Researcher: The target is a secreted bacterial protein, or possibly one domain of it: MTLKHTISIITFLFALPLIAQEPDPSEAFWNRLQSHCGNAYEGNLALPEEDESFGGKKLVMHIKSCSDSEIKIPFFVGDDKSRTWIFTKNNGILTLKHDHRHEDGSEDNINFYGGTASNTGKANIQFFPADVATQKMIPGAATNVWWVTLDDKTFTYNLRRLGTDRVFKVVMDITKPISTPEDPWGWVD
The starting minibinder is: MSLSSLSSEDAEREEEILRQLLERLKEKYREYQENKGDPEKGKKILKEMKDILREIRNIVQNI

Modelled complex:
Amino acid sequence: MTLKHTISIITFLFALPLIAQEPDPSEAFWNRLQSHCGNAYEGNLALPEEDESFGGKKLVMHIKSCSDSEIKIPFFVGDDKSRTWIFTKNNGILTLKHDHRHEDGSEDNINFYGGTASNTGKANIQFFPADVATQKMIPGAATNVWWVTLDDKTFTYNLRRLGTDRVFKVVMDITKPISTPEDPWGWVD
Amino acid sequence: MSLSSLSSEDAEREEEILRQLLERLKEKYREYQENKGDPEKGKKILKEMKDILREIRNIVQNI
Repeated sequence: MTLKHTISIITFLFALPLIAQEPDPSEAFWNRLQSHCGNAYEGNLALPEEDESFGGKKLVMHIKSCSDSEIKIPFFVGDDKSRTWIFTKNNGILTLKHDHRHEDGSEDNINFYGGTASNTGKANIQFFPADVATQKMIPGAATNVWWVTLDDKTFTYNLRRLGTDRVFKVVMDITKPISTPEDPWGWVD
Repeated sequence: MSLSSLSSEDAEREEEILRQLLERLKEKYREYQENKGDPEKGKKILKEMKDILREIRNIVQNI
């Protein structure tokens, strides 16, 4: 091999990563979710068709707090202001955790359960299988998979417990922002 | 310790938390009954009972 061929090969190898620079699907999802920051949206229970806790209730999400590594989304079920979805991004790894508060702002005894993404997903869908911390907190949730979708029209929040018929889905209409709701219980800016 | 042994210990802890919440709910119901003549106190106790019920539901539902 001549010096010119060796330089050509090395130059070609270093150029490939620069030319093939495509957005990571988890980064694309994160950036799209973050572009909704400040907005609140209404939605409905999609699954199950009948549910005593959520059926017939006004459902609201508020993309309330956003940083490069954390997005907090209060989720209101009628007058129940206990729930906040917490999305994190650390070293390209997404998590979803659940913050549940009492009316006085104190934490539930079992709190911050959820999942850690095991792959980069797609730009419009991310999966959060129950992580080890969640399995230890709630052994019955060991086969839980949460996932979220985000496209032009909707955000969806979904849960399935694998090995069971347990399924839950809410659909939020992101085409019609609403007025800013009140703070969830225990909110600290 | 095996994974099944760890899983059994974790299940026992979850069950103990649920049992403690149920006992607290029973205590609050008795307290509510004892204070029926005081509307403001009764209202506060009912809010505490709703929080306990919500917490029990969250452990079961995970949403």

Modeller: Every structure and binding effect here is a computed prediction, not a measurement.

Researcher: Would a variant with N58F and I59R outbind the starting design, our baseline?

Modeller: Probably not; it is predicted to fall short. In the binder's second helix, Asn58 hydrogen-bonds to target His100 and Asp108, while Ile59 rests against target Ile110. The variant cannot be placed reliably. Losing either the polar bonds or the hydrophobic contact could be responsible.

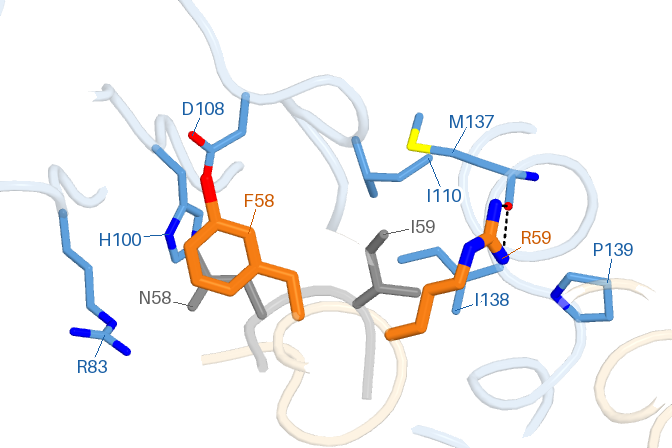
N58F and I59R near target His100, Asp108 and Ile110, with old side chains gray, new ones orange and target residues blue. Each close-up shows one of several predicted models, with close polar atoms joined by dashes; the description keeps to bonds found in a majority of the models.

Researcher: Is the binder improved by E55K?

Modeller: It appears not; predicted binding worsens sharply. Binder Glu55 hydrogen-bonds to target His102 and Asn109, and with lysine the pose becomes uncertain. Glu55 sits near target Asp108, so a positive charge might seem attractive, but the hydrogen bonds glutamate accepts probably matter more.

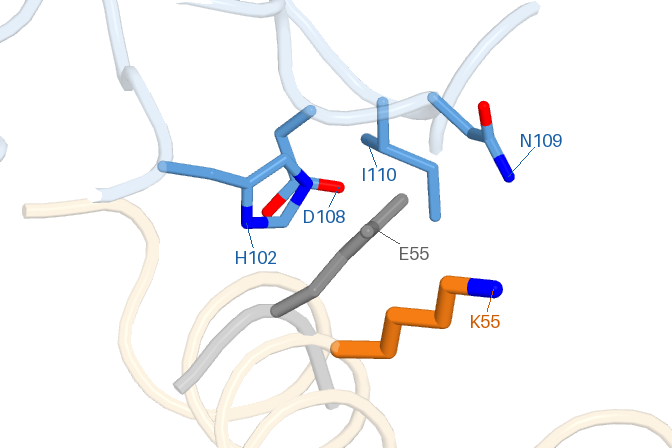
E55K beside target His102, Asp108 and Asn109.

Researcher: Is S7V with E14D favourable or unfavourable?

Modeller: Neither; it looks neutral in the predictions. Position 7, in the binder's first helix, makes no lasting target contact either way. Further along, Glu14 lies against target Ile138 and Pro139. The shorter aspartate keeps Pro139 and trades Ile138 for a hydrogen bond to target Gly140's backbone.

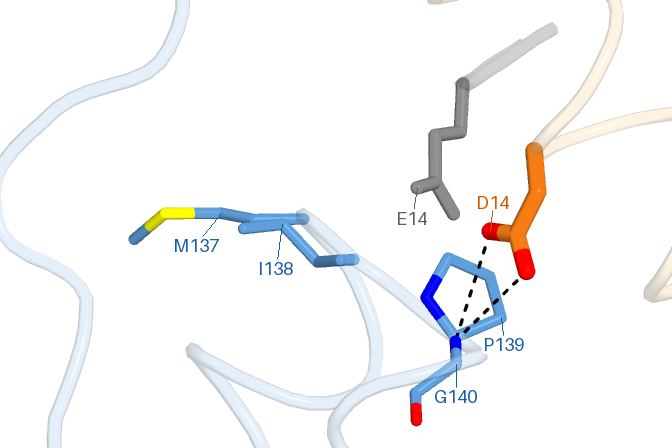
E14D beside target Ile138, Pro139 and Gly140.

Researcher: Would I63Y beat the baseline?

Modeller: Probably not; they are expected to be even. Ile63, the binder's C-terminal residue, nestles against target Tyr157 and Phe168, its backbone bonded to target Arg83. Tyrosine instead meets target Ile110, Tyr113 and Ile138, with backbone bonds to Arg161 and Arg166. One hydrophobic berth seems to substitute for another.

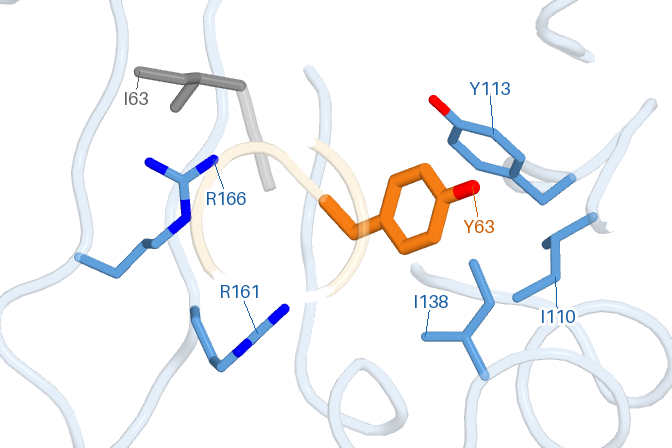
I63Y near target Ile110, Tyr113 and Ile138, with the old binder laid onto the new pose.

Researcher: Do D10T and N62K improve the binder?

Modeller: It appears not; modelled binding worsens. Binder Asp10 touches target Pro139. Asn62, just past the second helix, lies against target Tyr113 and hydrogen-bonds to Asn144, Arg161 and, through its backbone, Trp146. No dependable pose emerges. Lysine near Arg161 could be repelled, though the swaps cannot be separated.

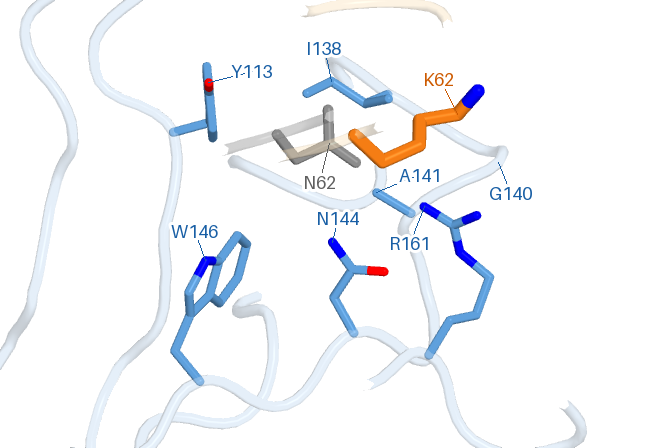
N62K among target Tyr113, Asn144, Trp146 and Arg161.

Researcher: Is N62R alone favourable or unfavourable?

Modeller: Unfavourable, by prediction. Arginine replaces the compact, hydrogen-bonding Asn62, and the pose is again unresolved. Together with the lysine result, this suggests that a long, positive side chain suits this partly aromatic site poorly.

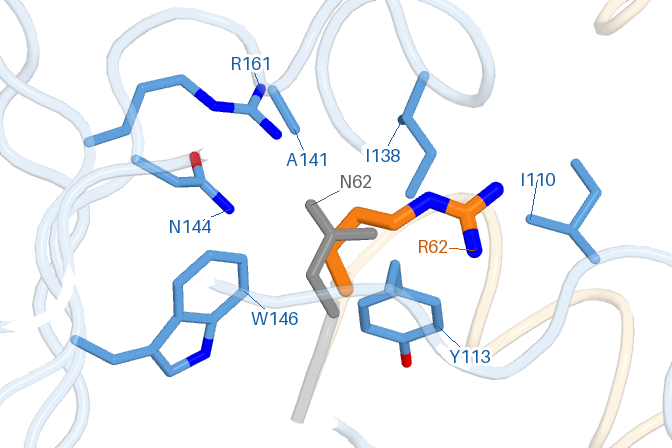
N62R among target Tyr113, Trp146 and Arg161.

Researcher: Would E55Q with I59V outbind the baseline?

Modeller: Probably not; it is computed to fall short. Binder Val59 still touches target Ile110, as isoleucine does. Gln55 stays against target His102 and Asp108 but loses glutamate's hydrogen bonds to His102 and Asn109. That loss is a plausible cause, although the smaller valine may contribute.

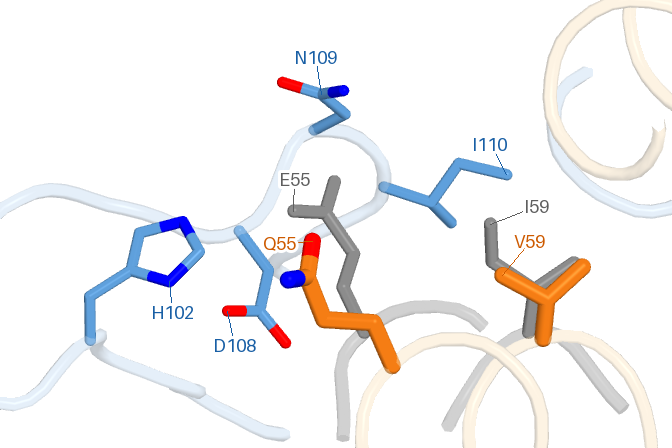
E55Q and I59V beside target His102, Asp108, Asn109 and Ile110.

Researcher: Is the binder improved by N62V?

Modeller: It appears so, with a large predicted gain. Valine gives up asparagine's side-chain hydrogen bonds but fits against target Tyr113, Ile138, Ala141 and Trp146, its backbone bonding to Asn144. A small, branched hydrophobic group seems to fill this pocket well. Elsewhere, binder Asp51 and Arg54 gain hydrogen bonds to target His102. This becomes the baseline.

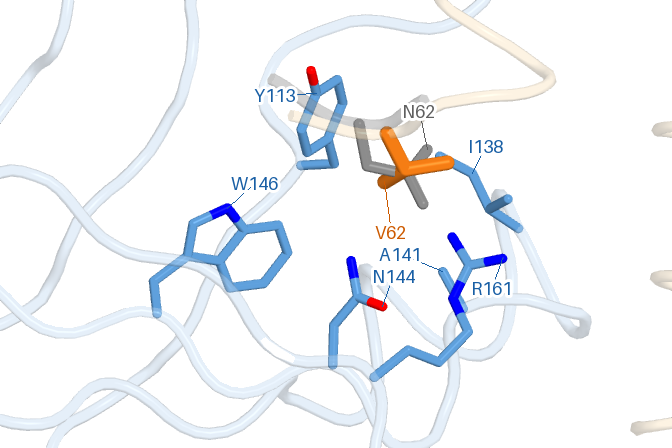
N62V among target Tyr113, Ile138, Ala141 and Trp146.

Researcher: Is R54W favourable or unfavourable?

Modeller: Strongly unfavourable in the predictions. From the second helix, binder Arg54 touches target Ser82, hydrogen-bonds to His102 and forms a salt bridge with Asp108. The tryptophan variant has no trustworthy placement. A bulky, neutral ring presumably cannot replace that charge pairing.

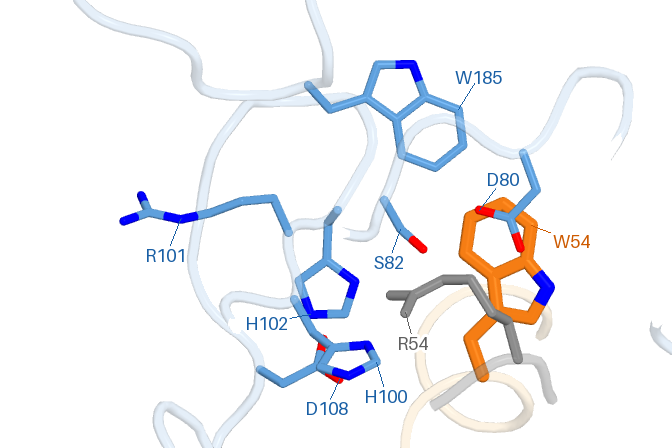
R54W near target Ser82, His102 and Asp108.

Researcher: Would D51H beat the baseline?

Modeller: Probably not; it is expected to fall far short. Binder Asp51 hydrogen-bonds to target His102. Histidine touches target His102, Glu103 and Trp185 but lacks that bond, and binder Arg54 loses its own bond to His102. The added surface apparently cannot compensate for the disrupted polar network.

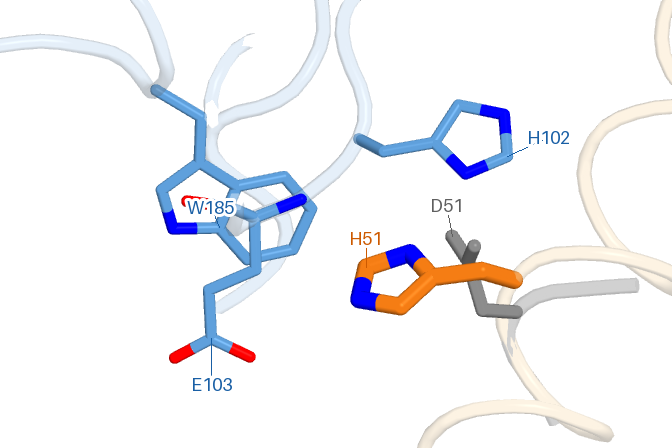
D51H beside target His102, Glu103 and Trp185.

Researcher: Do Q61M and V62L improve the binder?

Modeller: It appears not; predicted binding weakens. Binder Gln61 ends the second helix, hydrogen-bonding to target Ser53 and, through its backbone, Arg161 and Arg166. Methionine merely leans on Arg166. Leu62 keeps valine's contacts with target Tyr113, Ile138 and Ala141, but exchanges packing against Trp146 for a backbone bond. Leucine may fit less well, though either swap could be responsible.

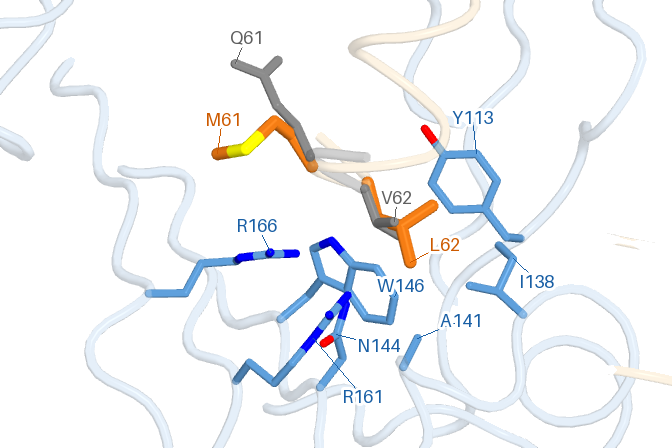
Q61M and V62L near target Tyr113, Ile138, Trp146 and Arg166.

Researcher: Is S8G with V62N favourable or unfavourable?

Modeller: Unfavourable, as modelled. Binder position 8 has no stable target contact before or after, though glycine can loosen a helix. Asn62 here only grazes target Leu159, abandoning valine's pocket. Undoing the earlier gain at 62 is the likelier explanation.

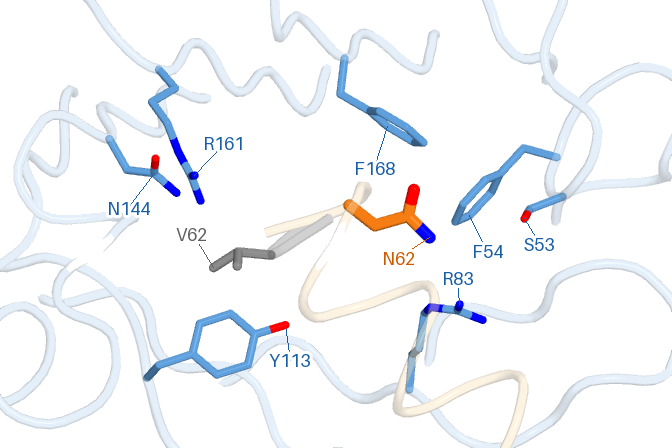
V62N near target Tyr113, Asn144 and Arg161.

Researcher: Would Q61F outbind the baseline?

Modeller: Probably not; they are predicted to be even. Phenylalanine lies against target Arg166, replacing binder Gln61's bonds to Ser53, Arg161 and Arg166. Those bonds seem replaceable, which hints that leucine caused the drop with Q61M and V62L.

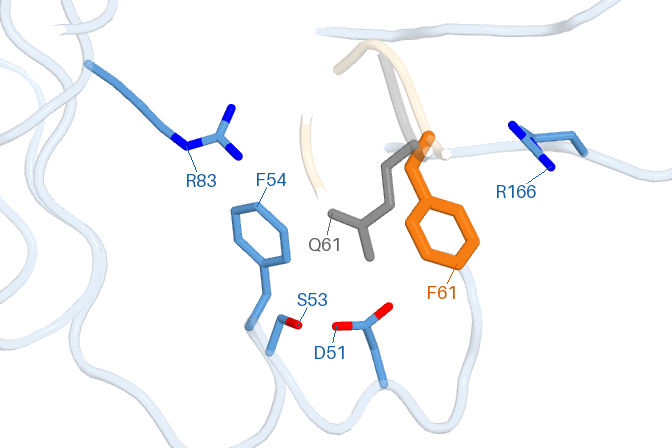
Q61F near target Ser53, Phe54 and Arg166.

Researcher: Do D10E and E14Q improve the binder?

Modeller: It appears not; predicted binding hardly changes. Binder Glu10 keeps aspartate's present contact with target Lys136 and adds Pro139. Where Glu14 rests on target Ile138 and Pro139, Gln14 only brushes them, along with Ile110 and Met137. Exchanging one polar group for another seems to matter little here.

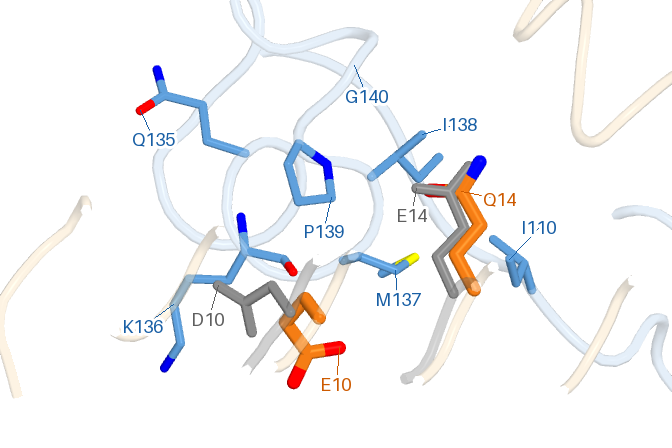
D10E and E14Q near target Lys136, Ile138 and Pro139.

Researcher: Is E14L with V62N favourable or unfavourable?

Modeller: Favourable, by prediction, and it becomes the baseline. Binder Leu14 settles against target Ile110 and Ile138, where glutamate meets Ile138 and Pro139. Asn62 gives up valine's wider packing and recovers its original contacts with target Tyr113, Asn144, Trp146 and Arg161. Restoring Asn62 leaves E14L as the only difference from the start, so leucine earns the credit, probably by covering hydrophobic surface without burying a charge.

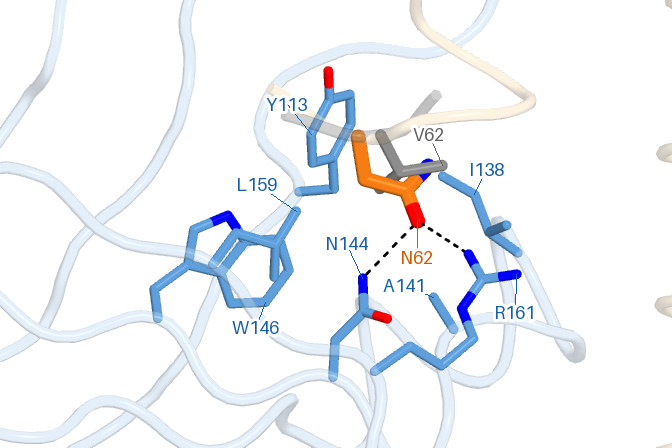
V62N among target Tyr113, Asn144, Trp146 and Arg161.

Researcher: Which design is best overall?

Modeller: The E14L design, predicted to bind far better than the start, with a confidently modelled interface: MSLSSLSSEDAERLEEILRQLLERLKEKYREYQENKGDPEKGKKILKEMKDILREIRNIVQNI

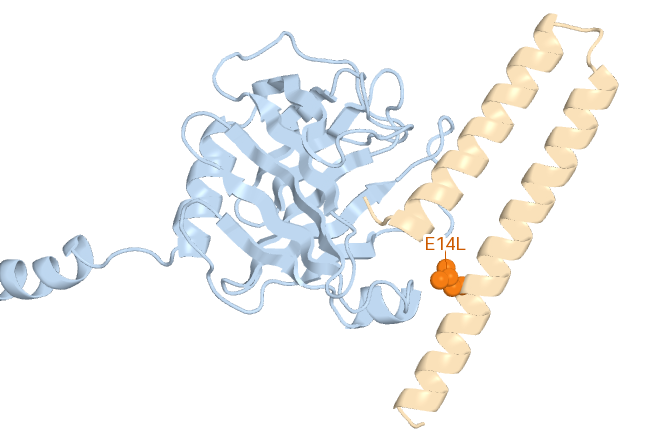
The whole final complex, with the target pale blue, the binder pale orange and the side chain that differs from the start as orange spheres.

Researcher: What does this target want from a binder?

Modeller: The predictions favour hydrophobic cover for target Ile110 and Ile138, with leucine at binder position 14, supported by Ile17 and Ile59 against Ile110. They also favour a polar network from binder Asp51, Arg54, Glu55 and Asn58 to target His100, His102, Asp108 and Asn109. The evidence for keeping Asn58 and Ile59 comes only from paired swaps.

At binder position 62, they favour a compact side chain. Valine outperforms asparagine when position 14 is glutamate, while asparagine serves well alongside Leu14; Leu14 with Val62 remains untested. Position 63 accepts isoleucine or tyrosine against hydrophobic target surface, and 61 tolerates phenylalanine.

The predictions argue against long, positive side chains at 62, charge reversal at 55, and rings that displace the hydrogen bonds at 51 or 54.